# Designing a minibinder for a DUF4142 domain-containing protein

The surface covered by the binder is mostly helical, a patch of nonpolar side chains bordered by lysines, an arginine and glutamate. It belongs to a DUF4142 domain-containing protein from Bacteroidota.

Target sequence: MKYRSLFFLYAITFLFACKTIEPNKNEVRVERKNAAKAEKGKVNKDIADFLVSAADGRMMGMKQGKLAVLKGTTSEIRAYGQLMESDQAKMLKVIKKLAKKRKITLPRIISAEKEDGFKDLTAKSDKAFDKKFIKMMKIDHKRDIKEFKNAREFNDPEIKAFAEEYLPMIQSHLDKLDGLKD

Starting binder, 63 residues: MKLTPSEQRELVLEMIRAVQEEARRKGLTKSQMIVRLGDLVRANNVDLVLEEIEIIEEKLSEN

Structure prediction before any mutation:
């Protein structure tokens, strides 16, 4: 009775997930560890989710930046790529310190969804690369701004201070994209 | 004249080796190595593919 009901529910859920990108093993492990710590009251789950997402985004930004240095067709695109490498790494170092202090597990590699986007960007050449890169950067930085603004509302002074300190940098990165010609 | 995939991979490996040697002689940072490698890629009209990007990341992360 109960076993058969759970089986049908599981099967239905599995079918409806067919168009999503499956998380990689690193993502599953990180979520499992943080959720277990949160259930024991050792980690704030919302702060953990923010730091995990922010780390994933910084690692992706560094990869995209390196790619722009290698493949960007204009000096402006390549310089923007160098900026991403340095500024995203700076933020990632702070994220790692905040996570370590809170015993929050961080991803070691980017998420499967971001890896898929990176693969798509890598496949672009010439002006198509430049256009895709600029578009991805605009989308990513707008998402970062929303995420960091939300983090200012956490009941954690260091997380609030981190978000407040880096929001101007993220906004500056977004503003520079409006100056890039595609 | 286009390179075969195998020829392009060999050329990319040679570029990496050249940049690593220059970095050892001049004390280039990882960021400077990527910039220098990009210069070589453009000079040789190479259209990097994912496998080559992964090789670059691996080889230059070892320094």
């Amino acid at each position: 009775m109960k076993y058969r009901s759970l089986f049908f529910l599981y099967a239905i859920t599995f079918l409806f997930a067919c168009k999503t990108i499956e998380p990689n093993k690193n993502e599953v492990r990180v979520e499992r560890k943080n959720a277990a710590k949160a259930e024991k009251g050792k980690v704030n789950k919302d702060i953990a989710d923010f730091l995990v997402s922010a780390a994933d985004g910084r690692m992706m930004g560094m990869k995209q930046g390196k790619l722009a240095v290698l493949k960007g067709t204009t000096s402006e695109i390549r310089a923007y790529g160098q900026l991403m490498e340095s500024d995203q790494a700076k933020m990632l170092k702070v994220i790692k310190k905040l996570a370590k202090k809170r015993k929050i597990t961080l991803p070691r590699i980017i998420s499967a969804e971001k890896e898929d986007g990176f693969k798509d960007l890598t496949a672009k050449s010439d002006k198509a690369f430049d256009k895709k890169f600029i578009k991805m950067m605009k989308i990513d930085h707008k998402r970062d701004i929303k995420e960091f603004k939300n983090a200012r509302e956490f009941n954690d002074p260091e997380i609030k201070a981190f978000a407040e300190e880096y929001l101007p940098m993220i906004q500056s990165h977004l503003d520079k994209l409006d100056g890039l010609k595609d | 004249m286009k390179l075969t995939p195998s020829e392009q991979r060999e050329l990319v490996l040679e570029m990496i080796r050249a940049v690593q040697e220059e970095a050892r002689r001049k004390g280039l940072t990882k960021s400077q190595m990527i910039v220098r490698l990009g210069d070589l890629v453009r000079a040789n009209n190479v259209d990097l593919v994912l496998e080559e990007i992964e090789i670059i990341e691996e080889k230059l992360s070892e320094n």

All structures and binding effects here are computed, not observed. Each step alters the reference, meaning the best design so far, and is judged against it.

## Step 1: L50Y

Problem: Briefly, what is the expected effect of L50Y on binding?

Solution: It is expected to enhance binding. Leu50, in the binder's third helix, rests against target Lys119 and Thr122. Tyrosine keeps that packing, reaches target Phe118 and hydrogen-bonds to Glu115. A ring tipped with a hydroxyl probably suits this partly polar surface. L50Y enters the reference.

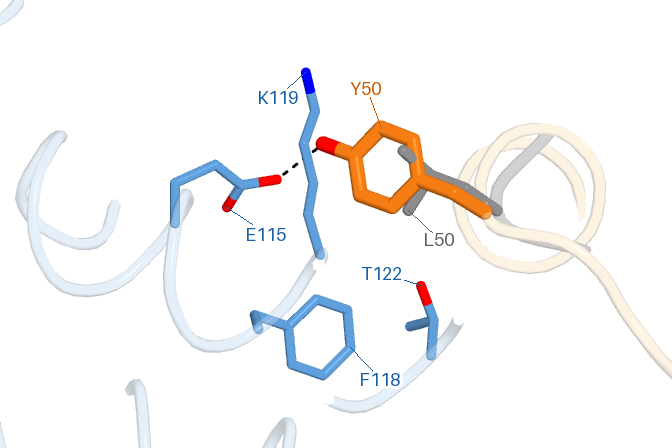
L50Y beside target Glu115, Phe118, Lys119 and Thr122, with the old side chain gray, the new one orange and target residues blue. These views use one predicted model apiece and draw its polar contacts as dashes; a bond that most other predictions lack is treated as absent in the text.

## Step 2: V41I and Y50I

Problem: Could V41I with Y50I give the binder a tighter hold?

Solution: No, a much looser hold is predicted. Binder Val41, in the second helix, only grazes target Leu70, and the variant cannot be placed reliably. Losing the tyrosine's ring and hydroxyl is a plausible cause, but the two effects cannot be separated. Neither replacement is kept.

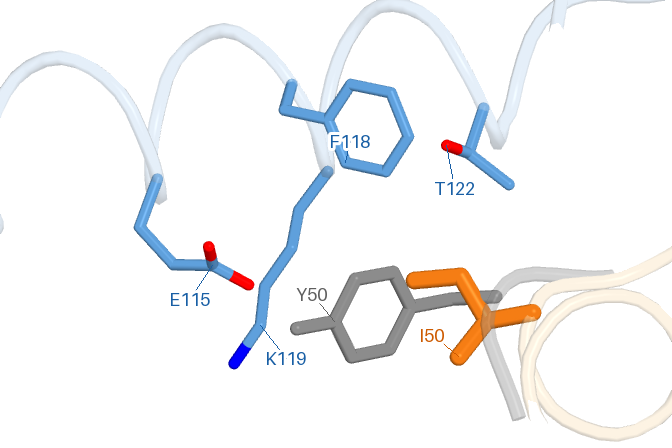
Y50I with target Glu115, Phe118, Lys119 and Thr122.

## Step 3: E14R

Problem: What is the likely effect of E14R?

Solution: A large gain in binding is predicted. Position 14, in the binder's first helix, makes no lasting target contact as either glutamate or arginine, so contacts do not explain this. The charge reversal might act through the binder's own fold. E14R joins the reference.

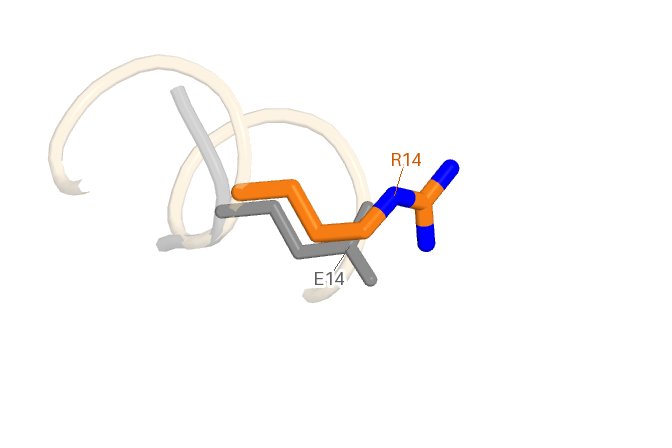
E14R, with no target residue near enough to draw.

## Step 4: K30F

Problem: In which direction does K30F push binding?

Solution: Sharply downward, in the prediction. Binder Lys30, in the second helix, has no persistent target partner, yet phenylalanine leaves the binder's placement uncertain. No lost lysine contact accounts for this. Lys30 stays.

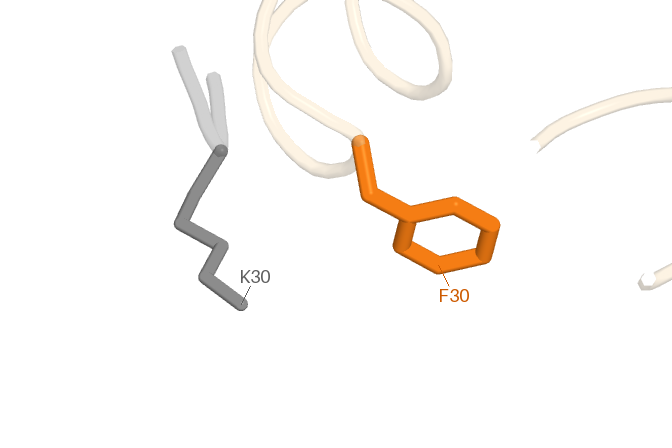
K30F overlaid on the reference's pose, with no target residue near enough to draw.

## Step 5: L37M

Problem: How would you characterise the impact of L37M on the bound state?

Solution: The modelled bound state is greatly destabilised. Methionine lies against target Leu70, as leucine does from this second-helix position. However, binder Ile34 and Ile56 lose Leu70, and binder Val35 loses target Val69. In this setting, the longer, flexible chain seems to disturb neighbouring packing. The reference is unchanged.

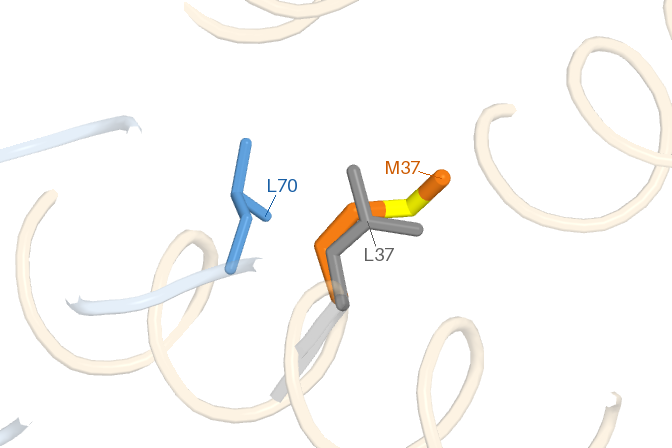
L37M beside target Leu70.

## Step 6: Y50E

Problem: In short, what should Y50E do to binding?

Solution: It is expected to diminish binding greatly. Glutamate touches target Lys119 and forms a salt bridge with it, but gives up Phe118, Thr122 and the hydrogen bond to Glu115. Binder Asp47 also loses its salt bridge to target Lys71. The new charge pair apparently cannot replace the ring's broad contact. Tyr50 stays.

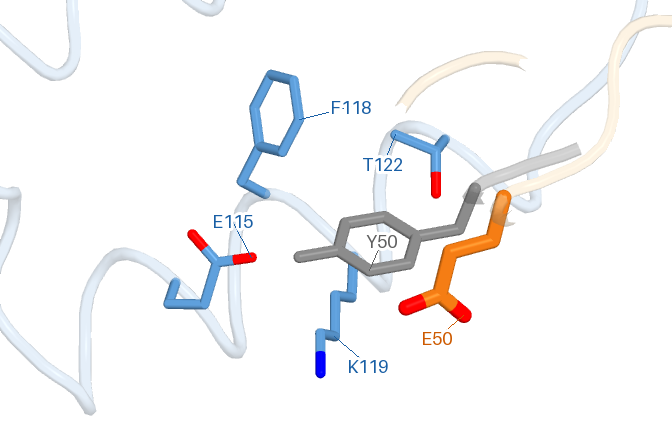
Y50E with target Glu115, Phe118, Lys119 and Thr122.

## Step 7: L37W

Problem: Could L37W tighten the binder's hold?

Solution: No, the predicted hold is looser. Tryptophan only brushes target Leu70, where leucine sits snugly, although binder Tyr50 gains packing against target Glu115. The rigid indole probably fits this spot poorly. It is not kept.

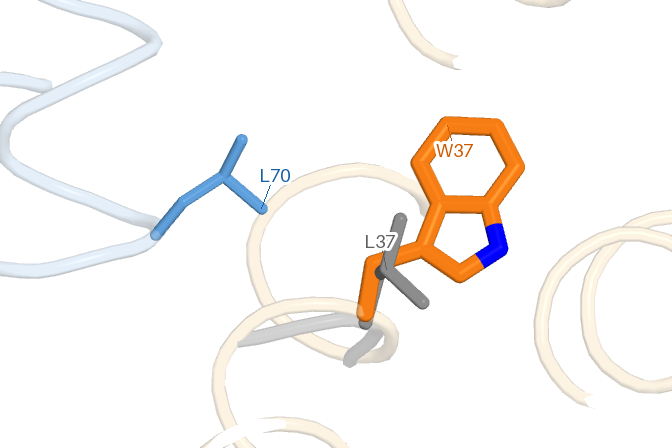
L37W beside target Leu70.

## Step 8: V41I and E57V

Problem: What is the likely effect of V41I with E57V?

Solution: Likely a loss in binding. Binder Ile41, like valine, scarcely reaches target Leu70. In the third helix, Val57 loses glutamate's salt bridge to target Lys63, which pairs with binder Glu54 instead. Binder Ile34 also loses target Lys66, and Asp47 its bridge to Lys71. Removing Glu57 may be responsible, but neither replacement is isolated. Both are dropped.

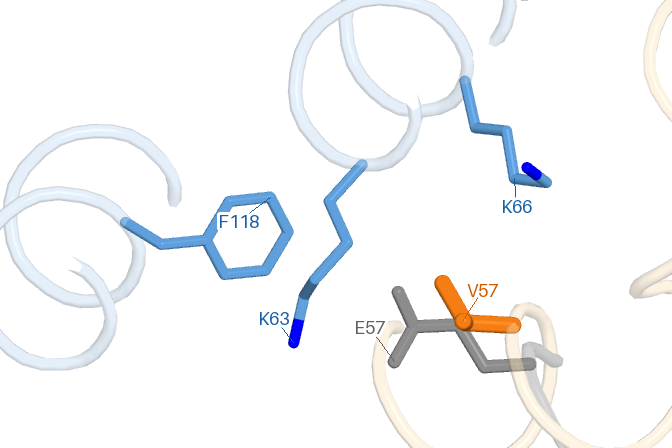
E57V with target Lys63, Lys66 and Phe118.

## Step 9: L37M and E54L

Problem: In which direction do L37M and E54L together push binding?

Solution: Upward, by prediction. Binder Met37 keeps the contact with target Leu70. Leu54, in the third helix, lightly touches target Lys63 and Glu115, replacing a glutamate that sits near the like-charged Glu115. Binder Ser61 gains contact with target Lys66, while the Asp47 bridge to Lys71 disappears.

L37M alone fares badly against the same reference, so E54L makes the difference when Met37 is present, perhaps by relieving repulsion. Whether methionine contributes anything is unknown. Both enter the reference.

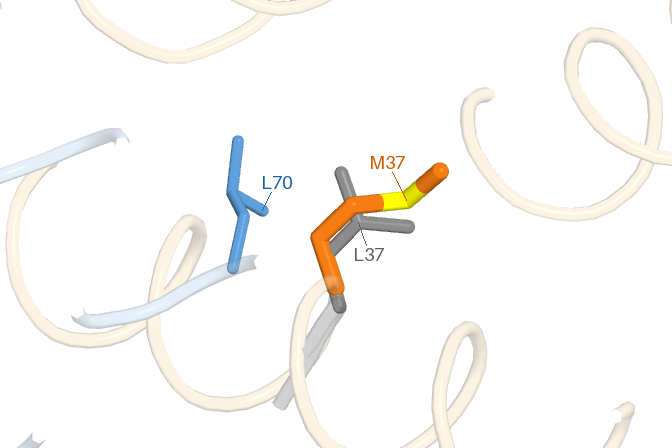
L37M beside target Leu70.

## Step 10: R42I

Problem: How does R42I affect the bound state?

Solution: The bound state is predicted to be destabilised. Binder Arg42, in the second helix, hydrogen-bonds to the backbone of target Val69 and lies against target Arg78 despite their like charges. Isoleucine keeps only the Arg78 packing. Binder Asp39 and the Val35 backbone now bond to Arg78, and Asp47 regains Lys71, but these gains apparently do not compensate. Arg42 stays.

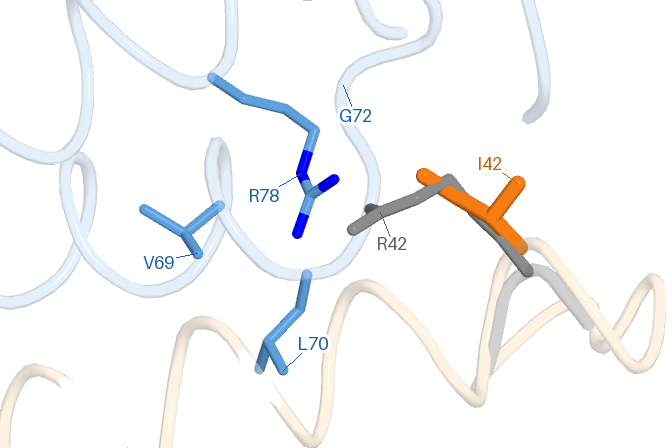
R42I with target Val69, Leu70, Gly72 and Arg78.

## Step 11: E57R

Problem: What effect is expected from E57R?

Solution: It is expected to diminish binding greatly. Binder Glu57 both nestles against target Lys63 and forms a salt bridge with it. Arginine puts a positive charge beside that lysine, probably turning attraction into repulsion. Glu57 is retained.

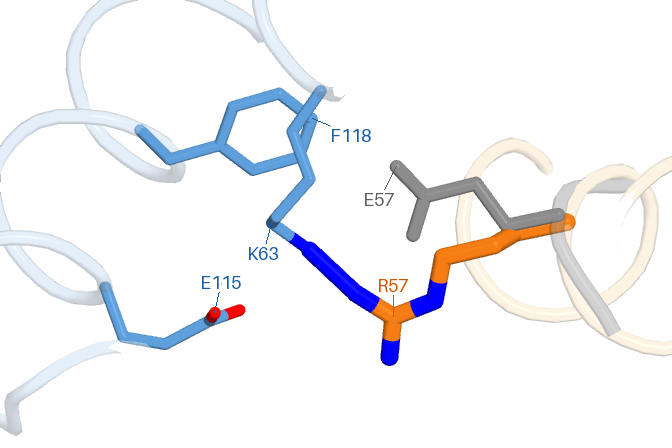
E57R with target Lys63, Glu115 and Phe118.

## Step 12: I56L and E57R

Problem: Could I56L with E57R give a tighter hold?

Solution: No, the computed hold is far looser, and no dependable pose emerges. In the reference, Ile56 in the binder's third helix meets target Leu70, and Glu57 pairs with Lys63. E57R alone is already very unfavourable, so leucine's own effect is unclear. Neither is kept.

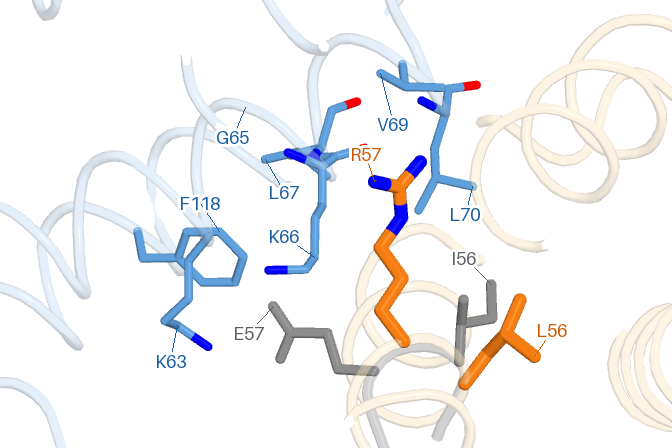
E57R and I56L overlaid on the reference's pose, near target Lys63, Lys66, Leu67, Leu70 and Phe118.

## Step 13: G38Q

Problem: What is the likely effect of G38Q?

Solution: Likely a large loss in binding. Binder Gly38, in the second helix, skims target Val69 and Leu70, and with glutamine the complex cannot be modelled with confidence. Glycine's lack of a side chain may let the helix approach closely, whereas glutamine would crowd it. Gly38 stays.

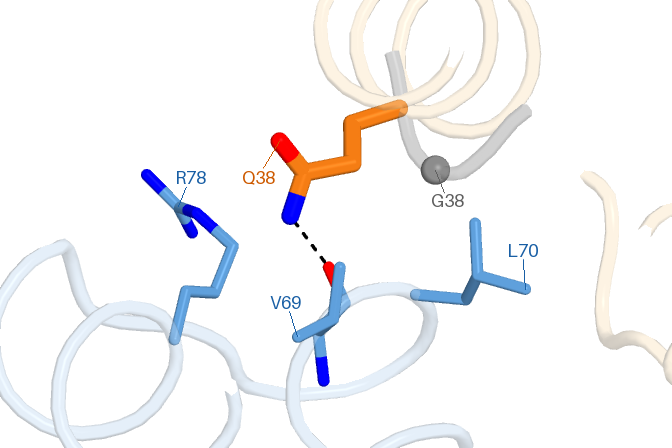
G38Q with target Val69, Leu70 and Arg78.

## Step 14: I34Q and N63W

Problem: Which way do I34Q and N63W push binding?

Solution: Nowhere; predicted binding stays about level. Gln34, in the binder's second helix, keeps isoleucine's contacts with target Lys66, Val69 and Leu70 and adds a hydrogen bond to the Lys66 backbone. The binder's last residue has no regular target contact as asparagine or tryptophan. Binder Val35 loses Val69 and Ser61 loses Lys66, so gains and losses may cancel. The reference stands.

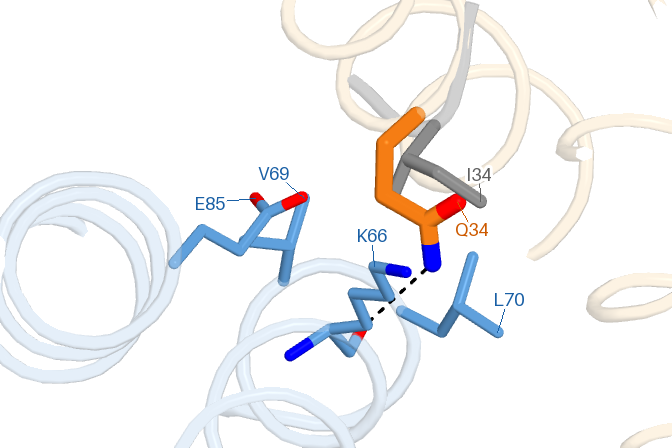
I34Q with target Lys66, Val69, Leu70 and Glu85.

## Step 15: R42V

Problem: How would you characterise the impact of R42V on the bound state?

Solution: The modelled bound state is destabilised. Valine loses arginine's contacts with target Val69 and Arg78, and is probably too short to reach them. Binder Val35, Asp39 and Asp47 gain the same bonds as with R42I, again without making up the loss. Arg42 stays.

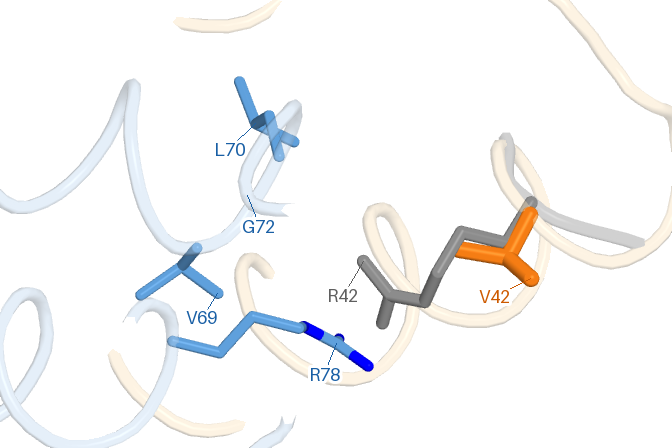
R42V with target Val69, Leu70, Gly72 and Arg78.

## Step 16: R42Q

Problem: Briefly, what is the expected effect of R42Q?

Solution: It is expected to diminish binding. Glutamine lies against target Arg78 and hydrogen-bonds to the backbone of Gly72 instead of Val69. Binder Val35 and Asp39 again engage Arg78. Every replacement tried here loses the Val69 bond, suggesting that it matters more than the nearby like charge. Arg42 stays.

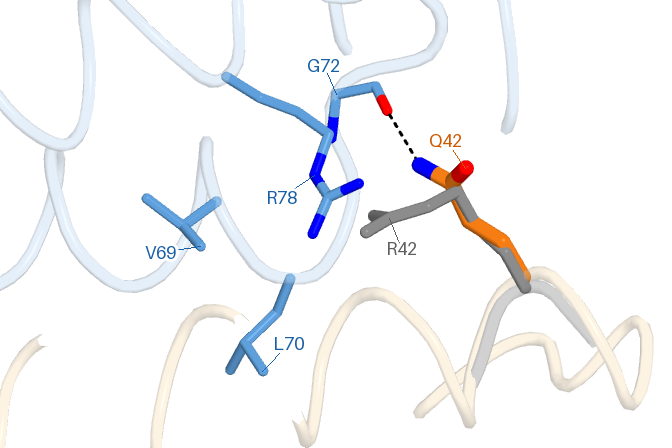
R42Q with target Val69, Leu70, Gly72 and Arg78.

## The best design

The best design comes from step 9 and carries E14R, L37M, L50Y and E54L. It is predicted to bind far better than the starting design, and its interface is modelled with confidence.

Final sequence: MKLTPSEQRELVLRMIRAVQEEARRKGLTKSQMIVRMGDLVRANNVDLVYEEILIIEEKLSEN

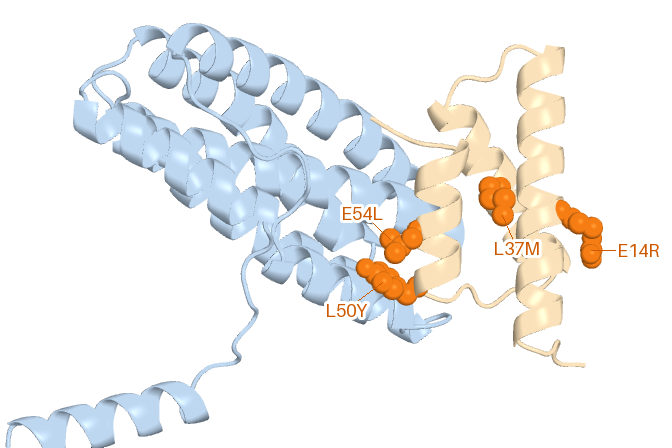
The whole final complex, with the target pale blue, the binder pale orange and side chains that differ from the start as orange spheres.

## What this target wants from a binder

The predictions favor nonpolar cover over target Leu67, Val69, Leu70 and Phe118, supplied by binder Ile34, Val35, Met37, Leu48, Ile53 and Ile56. Position 34 may also accept glutamine. Position 37 is sensitive to its setting: leucine outperforms both tryptophan and methionine while Glu54 is present, and methionine is retained only alongside Leu54.

Around that patch, they favor tyrosine at 50 to span target Phe118, Lys119 and Thr122 and bond to Glu115, glutamate at 57 for target Lys63, and arginine at 42 for the target's Val69 backbone. Away from the interface, they prefer Arg14 to glutamate and Lys30 to phenylalanine, for reasons the contacts do not reveal.

The predictions argue against a positive charge at 57, crowding Gly38, shortening Arg42 and giving up the ring at 50. A new salt bridge is no guarantee of better predicted binding when it costs an existing fit.